Researcher: The target is a sortase family protein from Nocardiaceae, with this sequence: MIRPAGATLAALAFVALVGCGTSESTGPVAPPDRSPVASQLTAAPPSEPAPPTYLELRGADGATYLSTSLHPDPVVRDADAVLNPVDERPAWWGESGLPGSAETVVIAGHNYSQSAAPFRALRVVQAGDLALLATPAGTHTYRVESVGPVAKGALLSDNALRAQVPGRLVLANCDVRDGRPTDDNYLVVAQAVVD

The starting binder is this nanobody, numbered sequentially along its chain: QWQLVESGGGLVQAGGSLRLSCTASGFTFSISIMGWYRQTAGNEREWVAFIFSAGFTIYADSVKGRFTISRDNAKNTVYLQMNSLKPEDTAVYYCAAKDIYEPDFTHWGQGTPVTVSS

In silico complex, binder last:
Amino acid sequence: MIRPAGATLAALAFVALVGCGTSESTGPVAPPDRSPVASQLTAAPPSEPAPPTYLELRGADGATYLSTSLHPDPVVRDADAVLNPVDERPAWWGESGLPGSAETVVIAGHNYSQSAAPFRALRVVQAGDLALLATPAGTHTYRVESVGPVAKGALLSDNALRAQVPGRLVLANCDVRDGRPTDDNYLVVAQAVVD
Amino acid sequence: QWQLVESGGGLVQAGGSLRLSCTASGFTFSISIMGWYRQTAGNEREWVAFIFSAGFTIYADSVKGRFTISRDNAKNTVYLQMNSLKPEDTAVYYCAAKDIYEPDFTHWGQGTPVTVSS
């Protein structure tokens, strides 16, 4: 299955993320103390691009503080140009890139108060943390580069976010302060670990 | 240094079952992603199944419903239960470990041969 990646996303793509709520998650962190020195035979073959099905967030020490399945149906913009996942599970934005492709992958989730929506945990993510995705074709590792609120719709207007950066991952929810939704999304921007 | 040692391969008739084991040492097993690959002569290794530290599993379409990957973090061991074996499952099976700080699986066992006779 090949998505047409043509200039259509560059011309018309705009995103407003909705899905504000409150819930909590735990976030343990401890850094690892060394890289392994291993005998390496060969690297595995690259995996084919495929939709993501599962996400983990881990501190720099490798400890998992979020693990969640993704909704099997991708989210798309509704009639109000809003990404609104159908339940508490985060969902891949179907007009964004696939893990393993040269496009930016976008995953959106709720942050509403009455549920344990997994993407409430985006607030505890720190630069240097890891995001690990599973797809039917393999696994992908990303390192978090930046976190924070951005105005709703910024994915459409921010050149750095809209650029087709190979290996970029964006995790997004509706930003909440003092129990109330703001006019912002909270974004975690990560880059695929390569080399 | 990372060490992965497979066992449990052998000859089995089609429709039969085998259970592969892989014992690991030299790294923090409990945080790593573990997997099984297989390779037939003249071909690249292909993935079979992965298991994340939290227990999430993924399977190649060709084995889904027949194979089950599991792990025992207390024993530093990953397993592959292979049921309803077919001749096309004949391969050398490799245990693999992914350093979560690296992009790919780069640590491999020696391989254990599995032959499924018709």

Modeller: All structures and outcomes here are computed predictions, and none has been confirmed by experiment.

Researcher: What does Pro103Ala do in the binder's CDR3?

Modeller: The proline rests against the target's Val193 and Val194. This mutant ranks higher than the start and becomes the best design so far. Ala103 still touches Val194, and its backbone hydrogen-bonds to target Asp195, while binder Lys98 gains a bond to target Thr139. Replacing proline frees a backbone NH and loosens the loop, which probably allows a better fit.

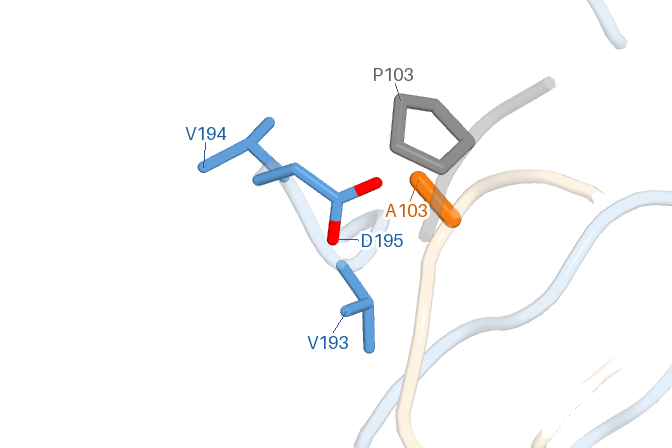
Pro103Ala, with the old side chain gray, the new one orange, and target Val193, Val194 and Asp195 blue. Throughout, dashed lines are the polar contacts of just the one model drawn; the text goes by what most predictions agree on, which may be fewer bonds.

Researcher: With Ala103 in place, what about Lys98Arg in the same loop?

Modeller: Lys98 hydrogen-bonds to Thr139 and Thr141 on a target strand. With arginine, the design is far less likely to bind, by the model. No reliable pose emerges, so I can only suggest that the broader guanidinium group fits poorly there despite carrying the same charge.

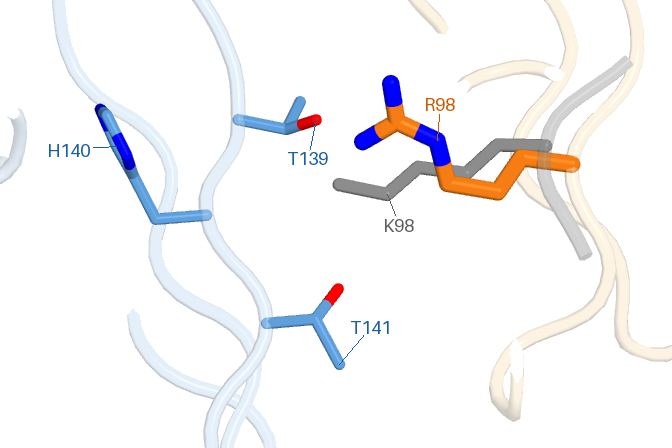
Lys98Arg laid onto the earlier design's pose, beside target Thr139, His140 and Thr141.

Researcher: And Ile31Leu, in CDR1?

Modeller: Ile31 bonds through its backbone to the target's Arg58. The mutant ranks far lower than the best design so far and cannot be placed with confidence. Leucine offers the same backbone, so that contact does not explain the drop.

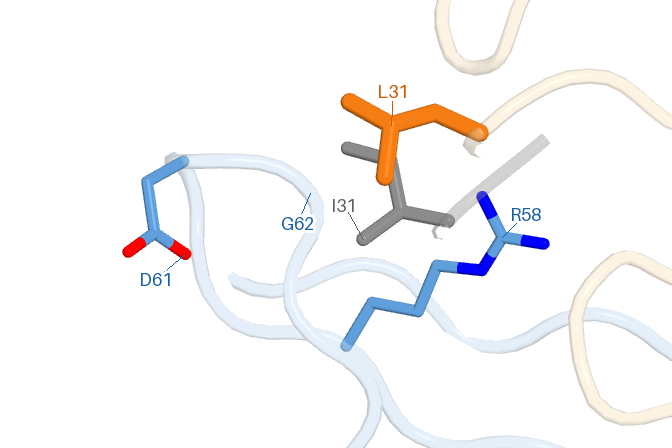
Ile31Leu near target Arg58, Asp61 and Gly62.

Researcher: Suppose CDR3 takes Lys98Ser and Ala103Pro together.

Modeller: Lys98 bonds to the two target threonines, and Ala103 contacts target Val194 and Asp195. The pair ranks much lower. The binder sits differently, with Ser98 against target Pro136 and Pro103 against target Leu41 and Tyr54. Proline is already the less favored residue at 103, so the serine's share of the loss is unclear.

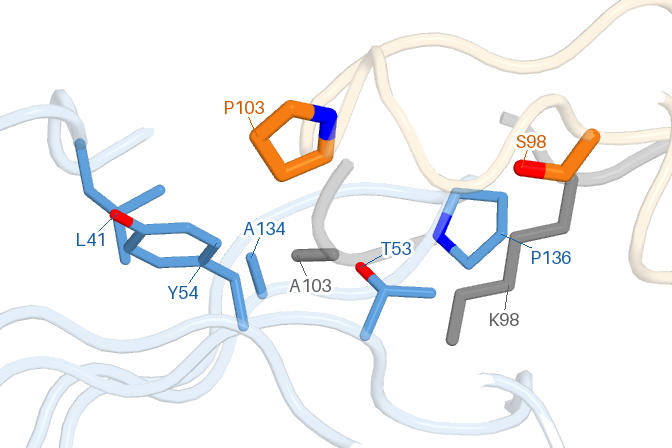
Lys98Ser and Ala103Pro, with the old binder laid onto the new pose, near target Leu41, Tyr54 and Pro136.

Researcher: How does Asp104Asn fare, also in CDR3?

Modeller: Asp104 lies close to the target's Asp195. By the model, the mutant is more likely to bind, and it is carried forward. Asn104 hydrogen-bonds to Asp195 through both its backbone and its side chain. The likely benefit is that a neutral amide of similar size removes repulsion between two acids and supplies a hydrogen-bond donor.

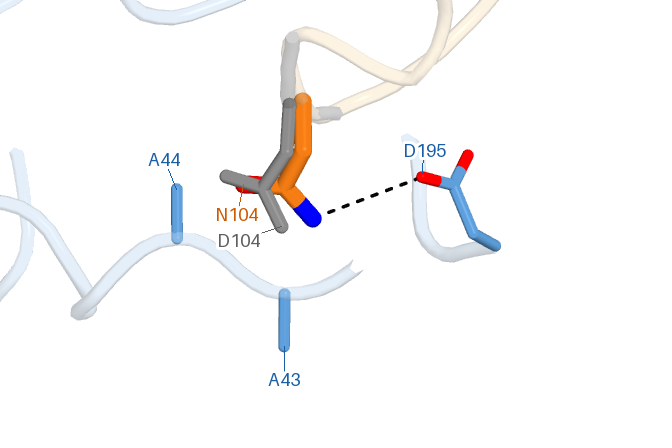
Asp104Asn with target Ala43, Ala44 and Asp195.

Researcher: What happens with Lys98Leu plus its neighbor Asp99Ser?

Modeller: Lys98 still reaches target Thr139 and Thr141, whereas Asp99 has no lasting contact with the target. This mutant ranks far below the best design so far. It adopts another pose, where Leu98 meets target Pro136 and Ser99 only grazes it. Leucine cannot replace the lysine's hydrogen bonds, which may matter, but the two mutations cannot be judged separately.

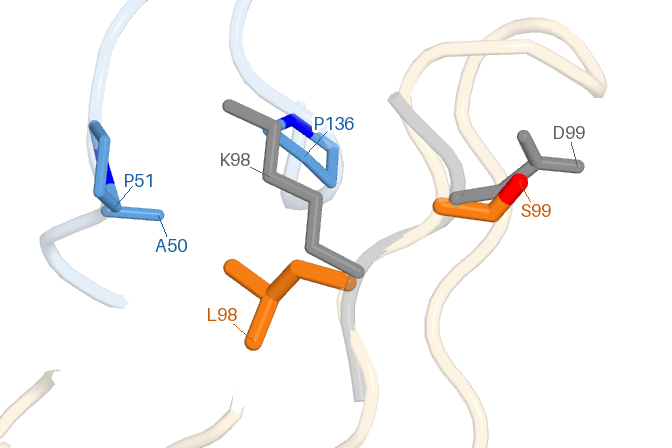
Lys98Leu and Asp99Ser, with the old binder laid onto the new pose, near target Ala50, Pro51 and Pro136.

Researcher: In CDR2, what does Phe50Trp do?

Modeller: Phe50 lies against the target's Gly138 and Thr139. Tryptophan makes binding much less likely in the model, and no dependable pose is found. Packing against glycine brings a side chain close to the target backbone, so there may be no room for a larger ring system.

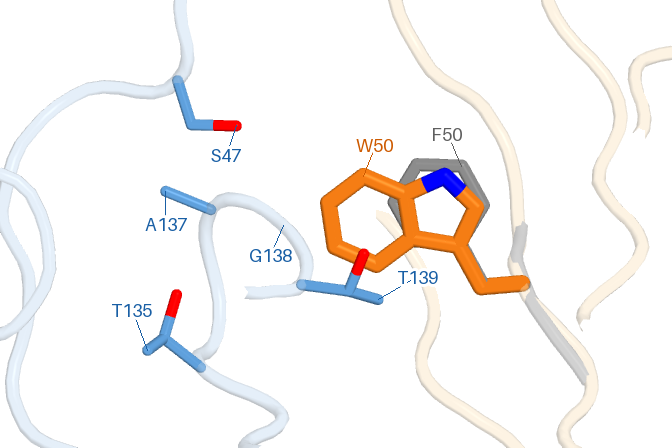
Phe50Trp laid onto the earlier design's pose, beside target Ala137, Gly138 and Thr139.

Researcher: And Ala54Ser in CDR2 combined with Phe105Asn in CDR3?

Modeller: Ala54 lightly brushes target Tyr54 and Glu56, and Phe105 just reaches target Thr139. The combination ranks far lower. Ser54 hydrogen-bonds to Tyr54 and Glu56, and Asn105 meets target Leu41, but the pose shifts. Binder Arg45, Phe50 and Lys98 lose their respective contacts with target Leu41, Gly138 and Thr139. Those losses may outweigh the new bonds, though neither mutation can be singled out.

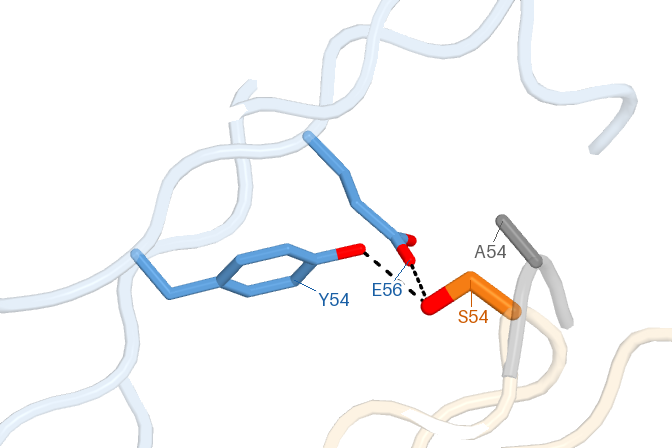
Ala54Ser beside target Tyr54 and Glu56.

Researcher: What about Phe52Val, in CDR2?

Modeller: Phe52 spans Tyr54, Glu56, Ala134 and Thr139 on the target's strands. The valine mutant is far less likely to bind, by the model, and its placement is uncertain. A short, branched side chain probably cannot cover the surface that the flat ring does.

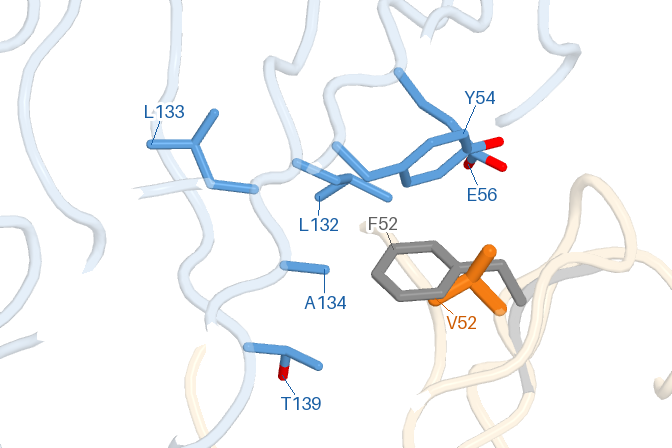
Phe52Val laid onto the earlier design's pose, with target Tyr54, Glu56, Ala134 and Thr139.

Researcher: How do Phe50Leu and Ile58Val do together in that loop?

Modeller: Phe50 contacts target Gly138 and Thr139, and Ile58 contacts target Ala134 and Gly138. This mutant ranks higher, so both mutations join the best design so far. Leu50 keeps the same partners, while Val58 now touches target Pro136. Binder Tyr101 gains packing against target Ala60, and Lys98 trades its hydrogen bond to Thr139 for packing. Smaller hydrophobic side chains may settle more easily against this target loop, but the credit belongs to the pair.

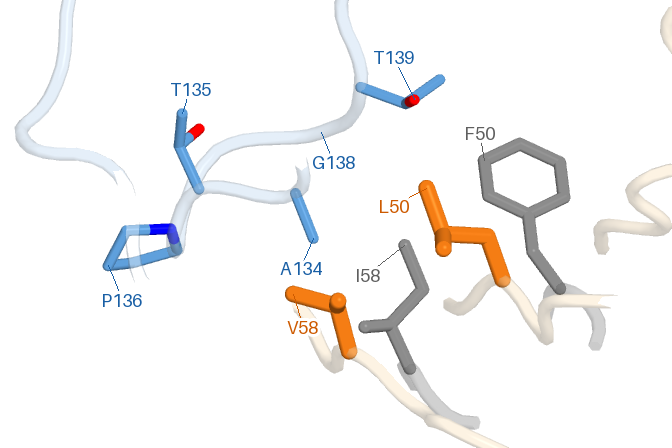
Phe50Leu and Ile58Val with target Ala134, Pro136, Gly138 and Thr139.

Researcher: What does Ile100Val change in CDR3?

Modeller: Ile100 sits among the target's Arg58, Gly62, Leu130 and Leu132. The ranking is essentially unchanged, and isoleucine stays. Val100 retains only Leu132, while binder Arg45 gains a hydrogen bond to the backbone of target Thr42. That gain may offset the lost packing, or the extra reach of isoleucine may contribute little.

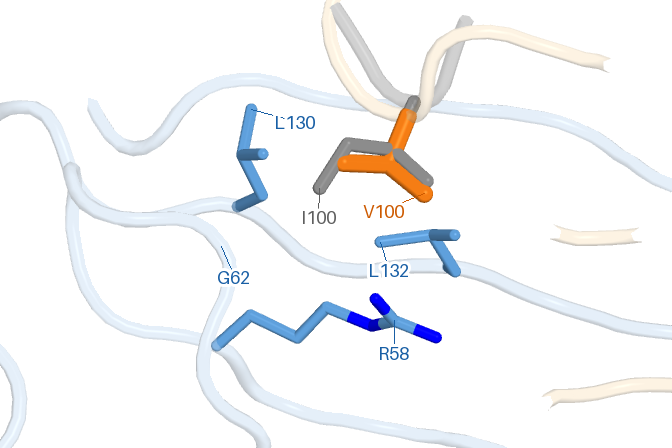
Ile100Val among target Arg58, Gly62, Leu130 and Leu132.

Researcher: And next to it, Tyr101Gly?

Modeller: Tyr101 hydrogen-bonds to the backbone of target Ala60 and Gly62 and leans on Ala60 and Leu130. With glycine, the design ranks much lower. The pose shifts, leaving Gly101 in faint contact with target Leu130, Thr141, Arg143 and Val193. Binder Phe105 loses its backbone bond to target Ala44, although Lys98 regains its bond to Thr139. The tyrosine probably anchors CDR3, and glycine may also make the loop too flexible.

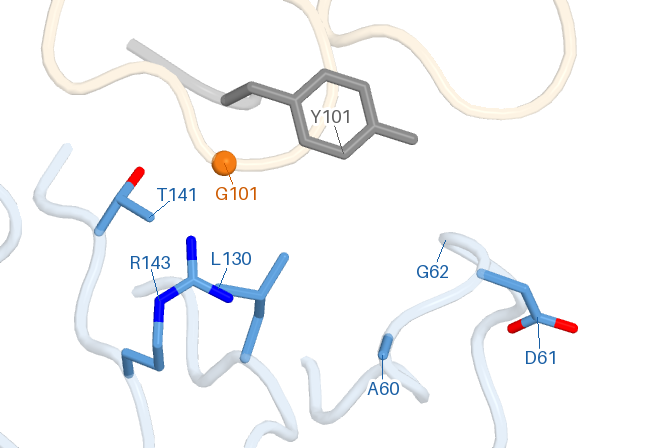
Tyr101Gly with target Ala60, Gly62, Leu130, Thr141 and Arg143.

Researcher: What comes of Phe52Lys in CDR2 with Ile100His in CDR3?

Modeller: Phe52 now covers target Tyr54, Glu56 and Ala134, and Ile100 occupies the patch around target Leu130 and Leu132. By the model, binding becomes far less likely, with no trustworthy pose. Both mutations put polar groups where hydrophobic ones were packed, so either or both could be responsible.

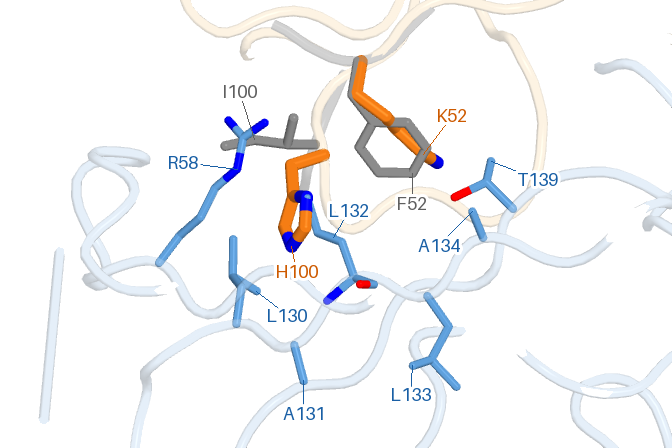
Phe52Lys and Ile100His laid onto the earlier design's pose, near target Arg58, Leu130, Leu132 and Ala134.

Researcher: What about Phe52Leu alone?

Modeller: It replaces the same ring over target Tyr54, Glu56 and Ala134. The mutant ranks far lower and has no convincing placement. Since both leucine and valine fall short, hydrophobicity alone seems insufficient, and the ring's size or flatness probably matters.

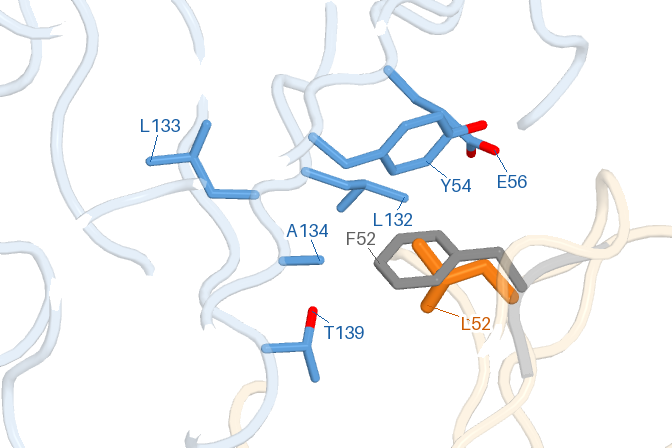
Phe52Leu laid onto the earlier design's pose, with target Tyr54, Glu56 and Ala134.

Researcher: How does Val58His in CDR2 fare with Asn104Asp in CDR3?

Modeller: Val58 touches target Pro136, and Asn104 bonds to target Asp195. This pair ranks lower than the best design so far. In a different pose, His58 lies against target Pro51, Trp92 and Leu98, and Asp104 has no stable target partner. Restoring the acid plausibly disfavors the earlier position beside Asp195, but the histidine's own effect is unknown.

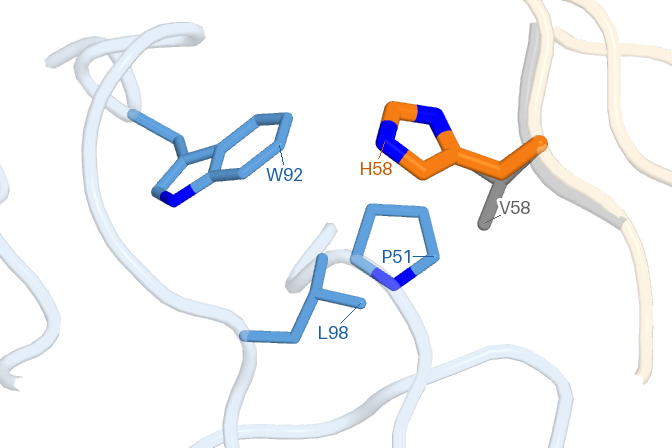
Val58His, with the old binder laid onto the new pose, near target Pro51, Trp92 and Leu98.

Researcher: And Asn104Trp?

Modeller: The asparagine engages target Asp195 with both backbone and side chain. Tryptophan leaves the design much less likely to bind, by the model. The pose moves, Trp104 merely rests against Asp195, and binder Ala103 loses its backbone bond to that residue too. Avoiding a negative charge is apparently not enough, and a small hydrogen-bond donor seems to suit this spot.

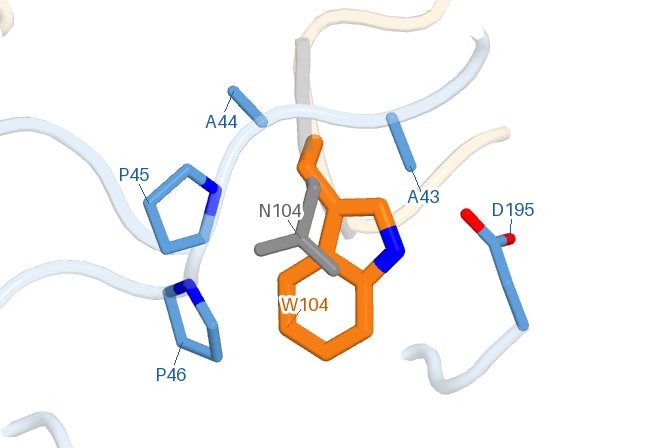
Asn104Trp with target Ala43, Ala44, Pro45, Pro46 and Asp195.

Researcher: Which design comes out best overall?

Modeller: The one carrying Phe50Leu, Ile58Val, Pro103Ala and Asp104Asn. It ranks far higher than the start, and its interface is predicted with confidence. Its sequence is: QWQLVESGGGLVQAGGSLRLSCTASGFTFSISIMGWYRQTAGNEREWVALIFSAGFTVYADSVKGRFTISRDNAKNTVYLQMNSLKPEDTAVYYCAAKDIYEANFTHWGQGTPVTVSS

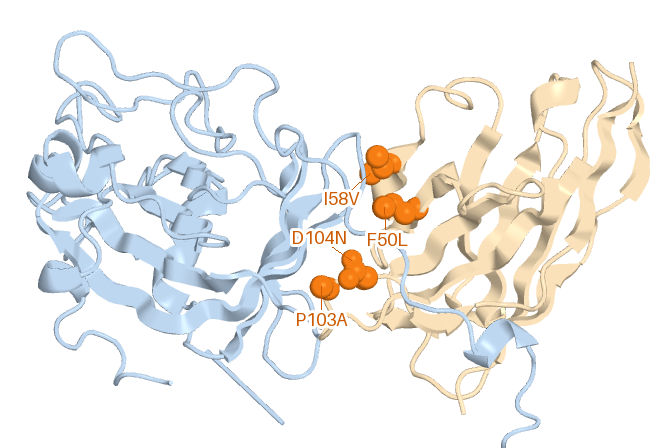
The whole final complex, with the target pale blue, the binder pale orange and the side chains that differ from the start as orange spheres.

Researcher: What does this target want from a binder?

Modeller: The predictions favor hydrophobic cover over the target's strands, with hydrogen bonds to the surrounding loops. In CDR2, that means an aromatic Phe52 over target Tyr54 and Ala134, and the modestly sized pair Leu50 and Val58 along target Pro136 to Thr139. In CDR3, they favor Lys98 at target Thr139 and Thr141, isoleucine or valine at 100 against target Leu132, and Tyr101 linking target Leu130 to the loop around Ala60. Near target Asp195, they prefer an available backbone NH at 103 and a small neutral donor at 104.

CDR1 does better with isoleucine than leucine at 31, for unclear reasons. The binder's framework residues Tyr37, Arg45, Trp47 and Trp108 also contact the target, though no mutant tests them. The predictions argue against tryptophan at 50 or 104, an aliphatic replacement at 52, glycine at 101, proline at 103, an acid at 104, and even the conservative swap to arginine at 98.